# Side-chain swaps in a nanobody against an HPF/RaiA protein

Our target was an HPF/RaiA family ribosome-associated protein from candidate phyla bacteria.

Target sequence: MADITLTTAFSTVMGPDQEAIKRLLTETVEQIAQDDKSFTRAKLVFTESDERCGLTAELDGVKKEGVPLQLDLETLEDAQTAAGARAQLKEALRLYFRRVMGKP

Starting nanobody, numbered sequentially along the chain: QVQLVESGGGLVQPGGSLRLSCAASGFTFSDYNMNWYRQVPGQGLEWVTSIYYDGDTLYADSVKGRFTVSRDNPKSTVSLQMNSLKPEDTGVYYCMAFNHGDFRDLHWGQGTQVTVSS

The two are predicted to dock like this:
């Protein structure tokens, strides 16, 4: 089981929706850790400002400087109930995590 | 117009083999990671395997050693060789293309049915 820490900041998203997004991100990252077995600890920072979303990750102490993963708020909302959007989110996160860990 | 068309599904006995194919058109195939997902009755949508734009592969534990994913960039196809099939492999198999440079650029196929039954 991976150890996941998620720090968040929201500007326009209201409380219940904030909690739903936190749970979604944590669960999706747990799934990736289980499937890929490429890290055991993840420190994530998620920021939403004016419906623009960014995420950065430090995986097993490895952090890549630079541009956060840009996420669409609509995708995060759709992933709450739609399996296709959840798969999209998972694959976006997986791609980003590969780049953090130095894979092409 | 973007298209992903899966083929090769069917009915097989446990222990049998199938080879799925996904033919892609309408986009620059070599820029995309290719994924196989399956819809398992009662269990939702499950990731099966990925082959990255650079050829690197990743497999779910449940299929490791039995399934082999490959891609043919000149032909714009991805294939899934499925050996030693089990009843729990039954489901609708979907090909999914995900642009390695743009997380909003993805495409799903329509799916092909795989049924593993005595």
């Amino acid at each position: 089981m991976a150890d996941i820490t998620l720090t968040t900041a929201f500007s326009t998203v209201m409380g219940p929706d904030q909690e739903a997004i936190k749970r979604l991100l944590t669960e999706t990252v747990e799934q990736i850790a289980q499937d890929d077995k490429s890290f055991t600890r993840a420190k994530l920072v998620f920021t939403e400002s004016d419906e623009r979303c960014g995420l950065t990750a430090e995986l097993d102490g490895v952090k890549k400087e630079g541009v956060p993963l840009q996420l669409d708020l609509e995708t995060l909302e759709d992933a709450q109930t739609a399996a296709g959007a959840r798969a999209q989110l998972k694959e976006a996160l997986r791609l980003y995590f590969r780049r953090v860990m130095g894979k092409p | 117009q973007v298209q992903l068309v899966e083929s090769g599904g069917g009915l097989v006995q446990p222990g049998g083999s199938l080879r799925l194919s996904c033919a892609a058109s309408g986009f620059t195939f070599s820029d995309y990671n290719m994924n196989w997902y399956r819809q398992v009755p009662g269990q939702g949508l499950e990731w099966v395997t990925s082959i990255y734009y650079d050829g690197d592969t990743l497999y779910a534990d449940s299929v490791k050693g039995r399934f082999t994913v490959s891609r043919d960039n000149p032909k714009s196809t991805v294939s899934l060789q499925m050996n030693s099939l089990k009843p729990e492999d039954t489901g609708v198999y979907y090909c999914m293309a995900f642009n390695h440079g743009d997380f909003r650029d993805l495409h799903w196929g329509q799916g092909t049915q795989v049924t593993v039954s005595s």

Every structure and binding outcome here is a computer prediction, not a measurement.

## 1. F103Y

Our first candidate, F103Y in CDR3, was predicted to stabilize the complex and became the baseline. Phenylalanine had rested against the target's Leu69, Gln70, Leu71 and Ala92. Tyrosine kept the last two, added Thr75 and Gln88, and hydrogen-bonded to Asp72's side chain and backbone, while its own backbone bonded to Gln88. Those polar contacts may have helped in this setting.

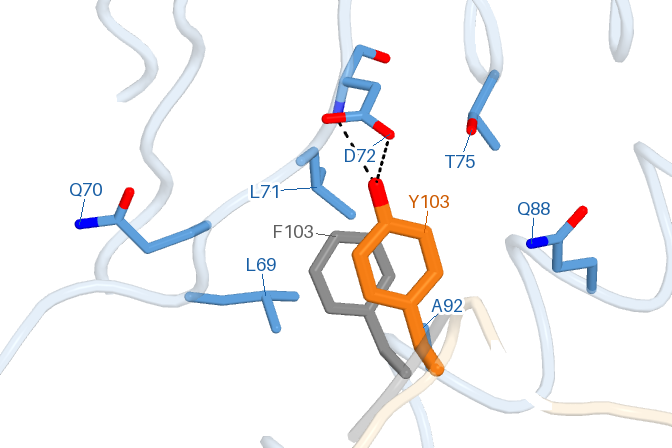
F103Y, with the old side chain gray, the new one orange, and target residues including Leu71, Asp72 and Gln88 blue. Throughout, dashed lines are the polar contacts of just the one model drawn; a bond that most other predictions lack is treated as absent in the text.

## 2. D56N and R104I

Pairing D56N in CDR2 with R104I in CDR3 scored far below the baseline. The binder's Asp56 had formed salt bridges with target Arg98 and Lys103, and its Arg104 with target Asp72. Both charges were now gone, and no reliable binding arrangement emerged. We could not apportion the blame.

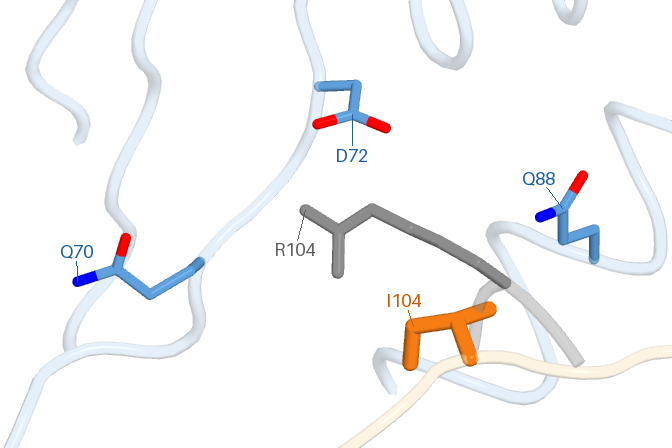
R104I, overlaid on the earlier pose, near target Gln70, Asp72 and Gln88.

## 3. D105N

D105N, in CDR3, was expected to hurt binding, so the baseline stood. Neither aspartate nor asparagine touched the target consistently, leaving the loss unexplained by contacts.

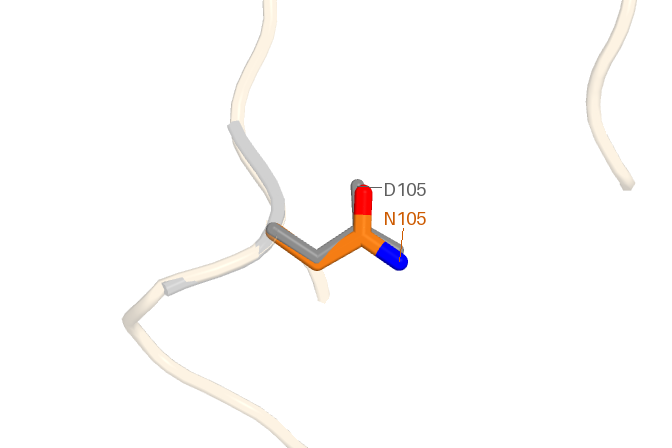
D105N, with no target residue near enough to draw.

## 4. L106A

The CDR3 swap L106A scored level with the baseline and was not adopted. Alanine still met target Gln88, which the binder's Met96 now also reached. Leucine's extra bulk seemed dispensable.

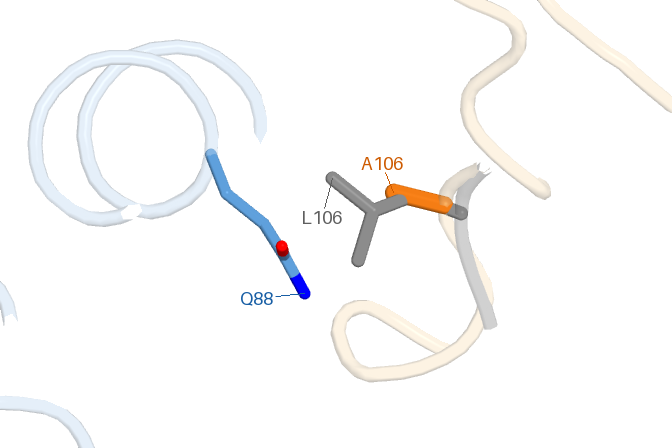
L106A beside target Gln88.

## 5. Y52T

Y52T, in CDR2, was predicted to destabilize the complex severely. Tyrosine had lain against the target's helical Arg94 and Arg98; with threonine, the nanobody's placement became uncertain. A broad ring suits arginine's long chain and flat tip, and threonine was probably too short to substitute.

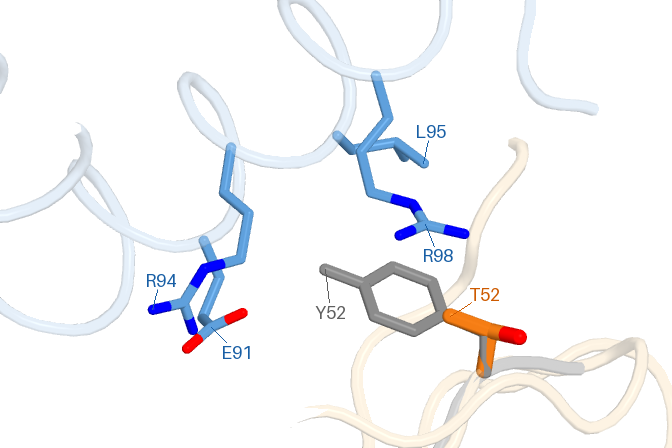
Y52T, overlaid on the earlier pose, near target Arg94 and Arg98.

## 6. R104L

Back in CDR3, R104L scored far below the baseline. Arginine had both packed against and formed a salt bridge with Asp72 on the target's strand. Leucine found no lasting partner, and the nanobody shifted position. This single swap suggested that the charge pair anchored the loop.

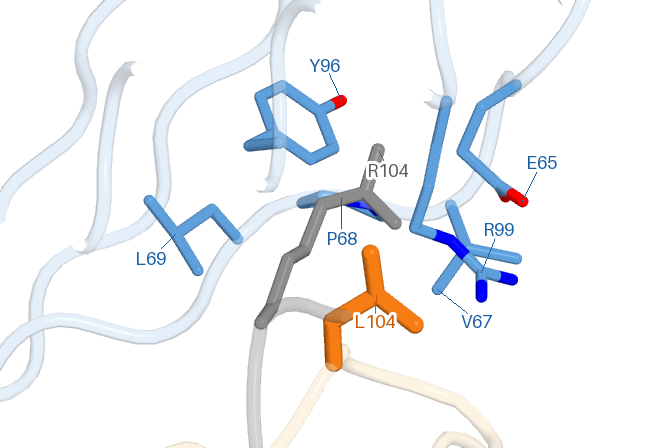
R104L, with the old binder overlaid on the new pose, near target Leu69, Tyr96 and Arg99.

## 7. D56L and Y103F

Together, D56L and Y103F were expected to hurt binding badly. In CDR2, Leu56 still touched target Arg98 but could form neither of aspartate's salt bridges. In CDR3, Phe103 lost tyrosine's hydrogen bonds to target Asp72 and Gln88. That reversal undid our first gain, though the lost charge plausibly cost something too.

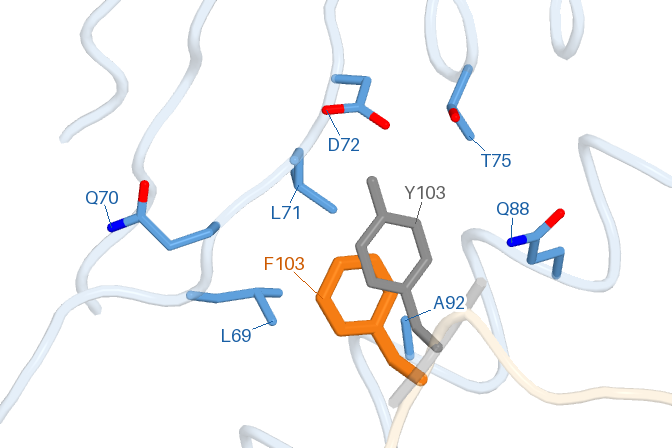
Y103F among target Leu71, Asp72, Gln88 and Ala92.

## 8. G101Y and L106A

The candidate combining G101Y and L106A, both in CDR3, scored above the baseline and replaced it, carrying F103Y along. Gly101 had made no consistent contact, and Tyr101 only grazed target Arg99; Ala106 stayed against target Gln88.

Elsewhere, the binder's His100 gained a hydrogen bond to target Arg99, and its Tyr37 and Met96 gained packing on target Glu91 and Gln88, respectively. Its Tyr52 let go of target Arg94. Since L106A alone had been neutral, G101Y probably mattered, alone or in combination, perhaps by reshaping the loop.

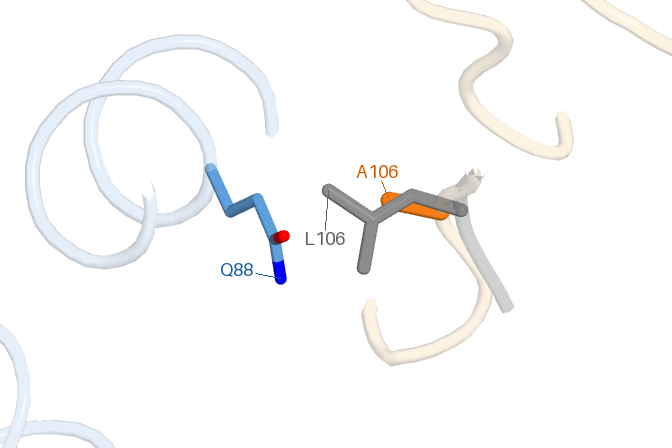
L106A next to target Gln88.

## 9. Y52H

Y52H was predicted to destabilize the complex relative to this new baseline. Histidine kept tyrosine's packing on target Arg98 and added a hydrogen bond to it. However, CDR3 contacts rearranged, with the binder's Phe98 losing target Leu95 and its His100 losing a bond to target Pro104's backbone. The smaller ring may have supported the interface less well.

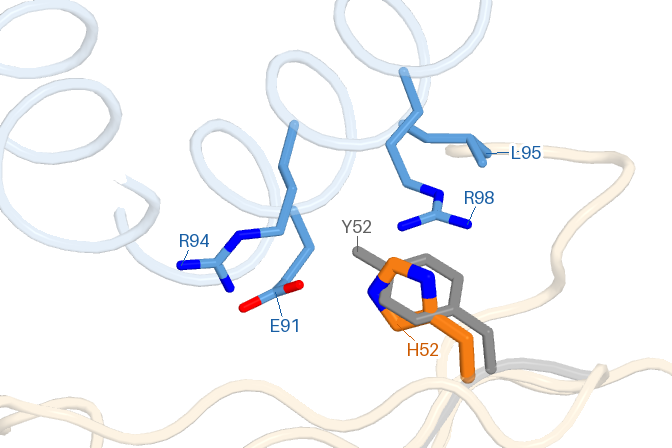
Y52H near target Arg94 and Arg98.

## 10. L58Y and Y103F

Combining L58Y in CDR2 with Y103F scored far below the baseline. The binder's Leu58 had only brushed target Asp36, Arg94 and Arg98. Its Tyr103, in this baseline, nestled against target Leu69, Ala92, Leu95 and Tyr96 and hydrogen-bonded to Arg99. The candidate had no dependable pose, so crowding at 58 and the missing hydroxyl both remained suspects.

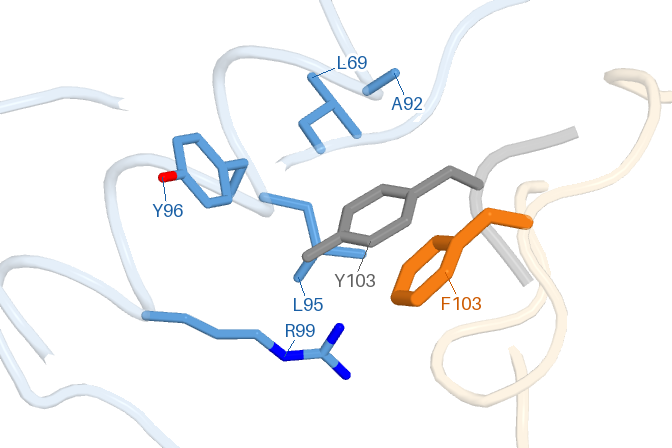
Y103F, overlaid on the earlier pose, near target Leu69, Tyr96 and Arg99.

## 11. D54S and N99Y

D54S in CDR2, with N99Y in CDR3, was expected to hurt considerably. Ser54 sat closer against target Pro104 than aspartate had, while Tyr99, like asparagine, merely skimmed target Leu95. The damage seemed indirect: binder Asp56 lost its salt bridge to target Lys103, and binder His100 lost hydrogen bonds to target Arg99 and Pro104. Either swap could have been responsible.

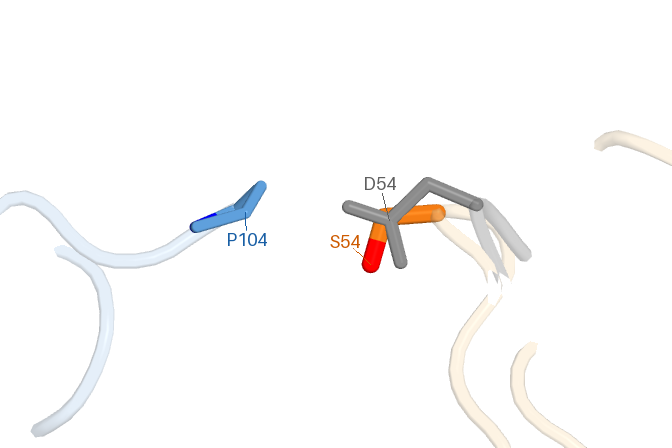
D54S beside target Pro104.

## 12. Y103V

Y103V scored about even with the baseline, which we kept. Valine held on to target Leu69 and Ala92 but gave up Leu95, Tyr96 and the hydrogen bond to Arg99. In this version of CDR3, a small hydrophobic side chain apparently sufficed.

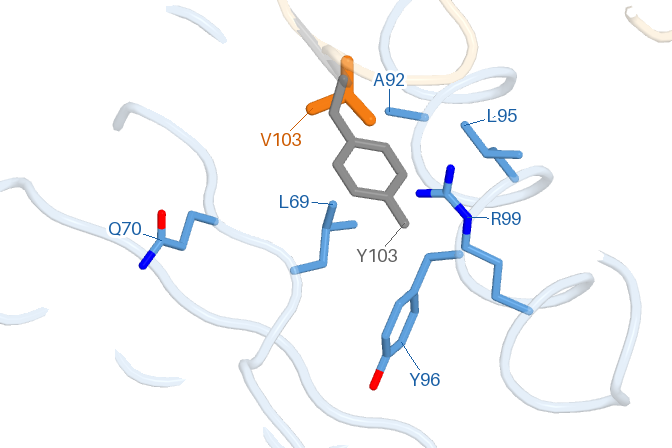
Y103V among target Leu69, Ala92, Leu95, Tyr96 and Arg99.

## 13. D56W

D56W was predicted to destabilize the complex sharply. Tryptophan leaned on target Arg98, but aspartate's salt bridges to Arg98 and Lys103 were gone. As with the earlier asparagine and leucine candidates, the result suggested that this basic patch needed a negative partner.

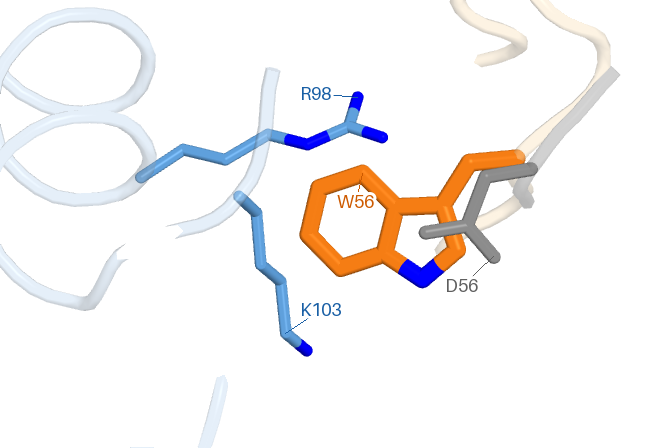
D56W facing target Arg98 and Lys103.

## 14. N99K

N99K, in CDR3, scored far below the baseline. Lysine, like asparagine, had only marginal contact with target Leu95. The binder's Tyr101 gained packing and a hydrogen bond with target Arg99, but His100 lost backbone-mediated bonds to target Arg99 and Pro104, and Tyr103 left target Leu69. Both replacements of the binder's Asn99 had come with a disturbed His100, hinting that asparagine shaped the loop.

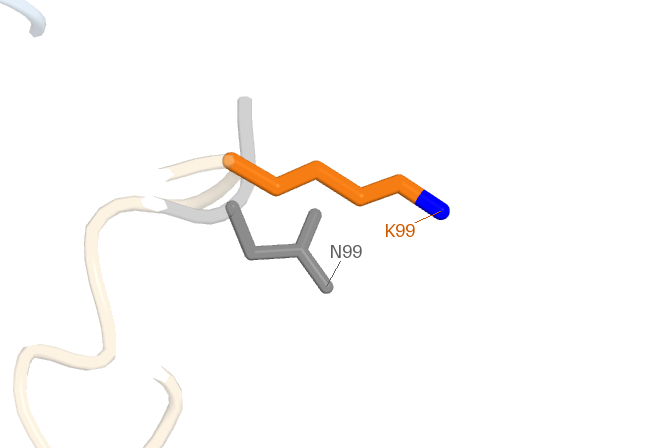
N99K, with no target residue within drawing range.

## 15. N33Y and Y103K

N33Y in CDR1, alongside Y103K, was expected to hurt binding severely. The binder's Asn33 had just reached target Leu95, while its Tyr103 had occupied the largely hydrophobic patch around target Leu69 and Ala92. No trustworthy pose resulted. Lysine's charge might have suited that patch poorly, or Tyr33 might have been too bulky.

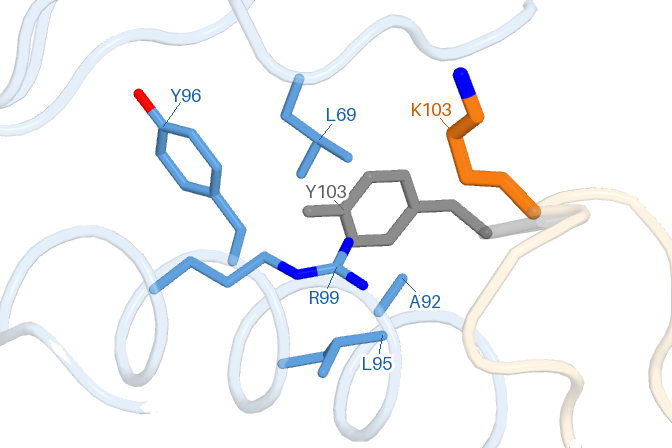
Y103K, overlaid on the earlier pose, near target Leu69, Ala92 and Arg99.

## 16. F98I

The CDR3 swap F98I was predicted to leave stability roughly unchanged and was not kept. Phenylalanine had covered target Glu91, Ala92 and Leu95; isoleucine retained only Glu91. The binder's Tyr103 traded target Leu95, Tyr96 and Arg99 for Leu71 and Gln88, which may have compensated.

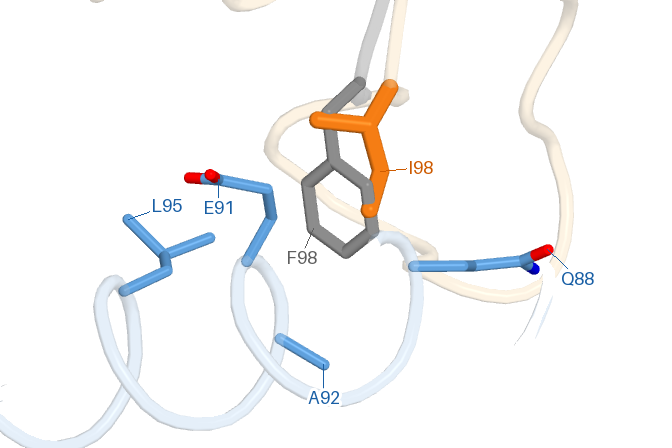
F98I against target Glu91, Ala92 and Leu95.

## What the predictions favored

The best design was candidate 8, carrying G101Y, F103Y and L106A. It scored far above the starting nanobody, with a confidently modelled interface.

Final sequence: QVQLVESGGGLVQPGGSLRLSCAASGFTFSDYNMNWYRQVPGQGLEWVTSIYYDGDTLYADSVKGRFTVSRDNPKSTVSLQMNSLKPEDTGVYYCMAFNHYDYRDAHWGQGTQVTVSS

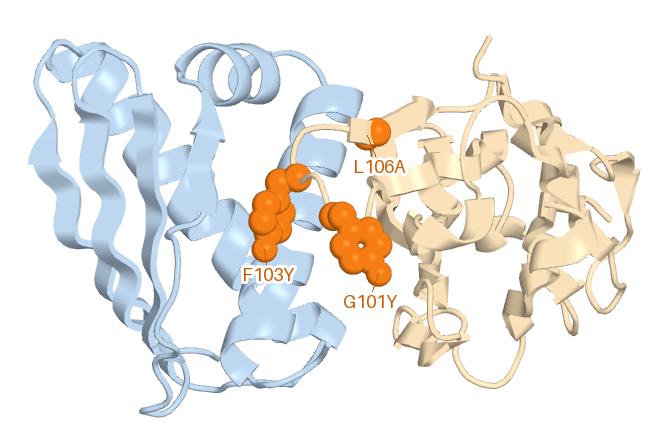
The whole final complex, with the target pale blue, the binder pale orange, and the G101Y, F103Y and L106A side chains as orange spheres.

The predictions favored complementary charges: binder Asp56 against target Arg98 and Lys103, and binder Arg104 against target Asp72. They also preferred binder Tyr52 to smaller residues against target Arg98. The framework's Tyr37, Leu45, Trp47 and Trp108 lined the target's helices, and its Asp61 paired with target Lys37, though none was varied.

In CDR3, the favored loop had Tyr101, with His100 bonded to target Arg99 and Pro104. Hydrophobic contacts were more forgiving: binder position 98 accepted phenylalanine or isoleucine, 106 leucine or alanine, and 103 tyrosine or valine, although tyrosine had beaten phenylalanine in the starting loop.

The swaps to avoid, by these predictions, were those that removed the charge at binder position 56 or 104, shrank Tyr52, or replaced the binder's Asn99 or Asp105, both of which mattered despite making little or no contact with the target.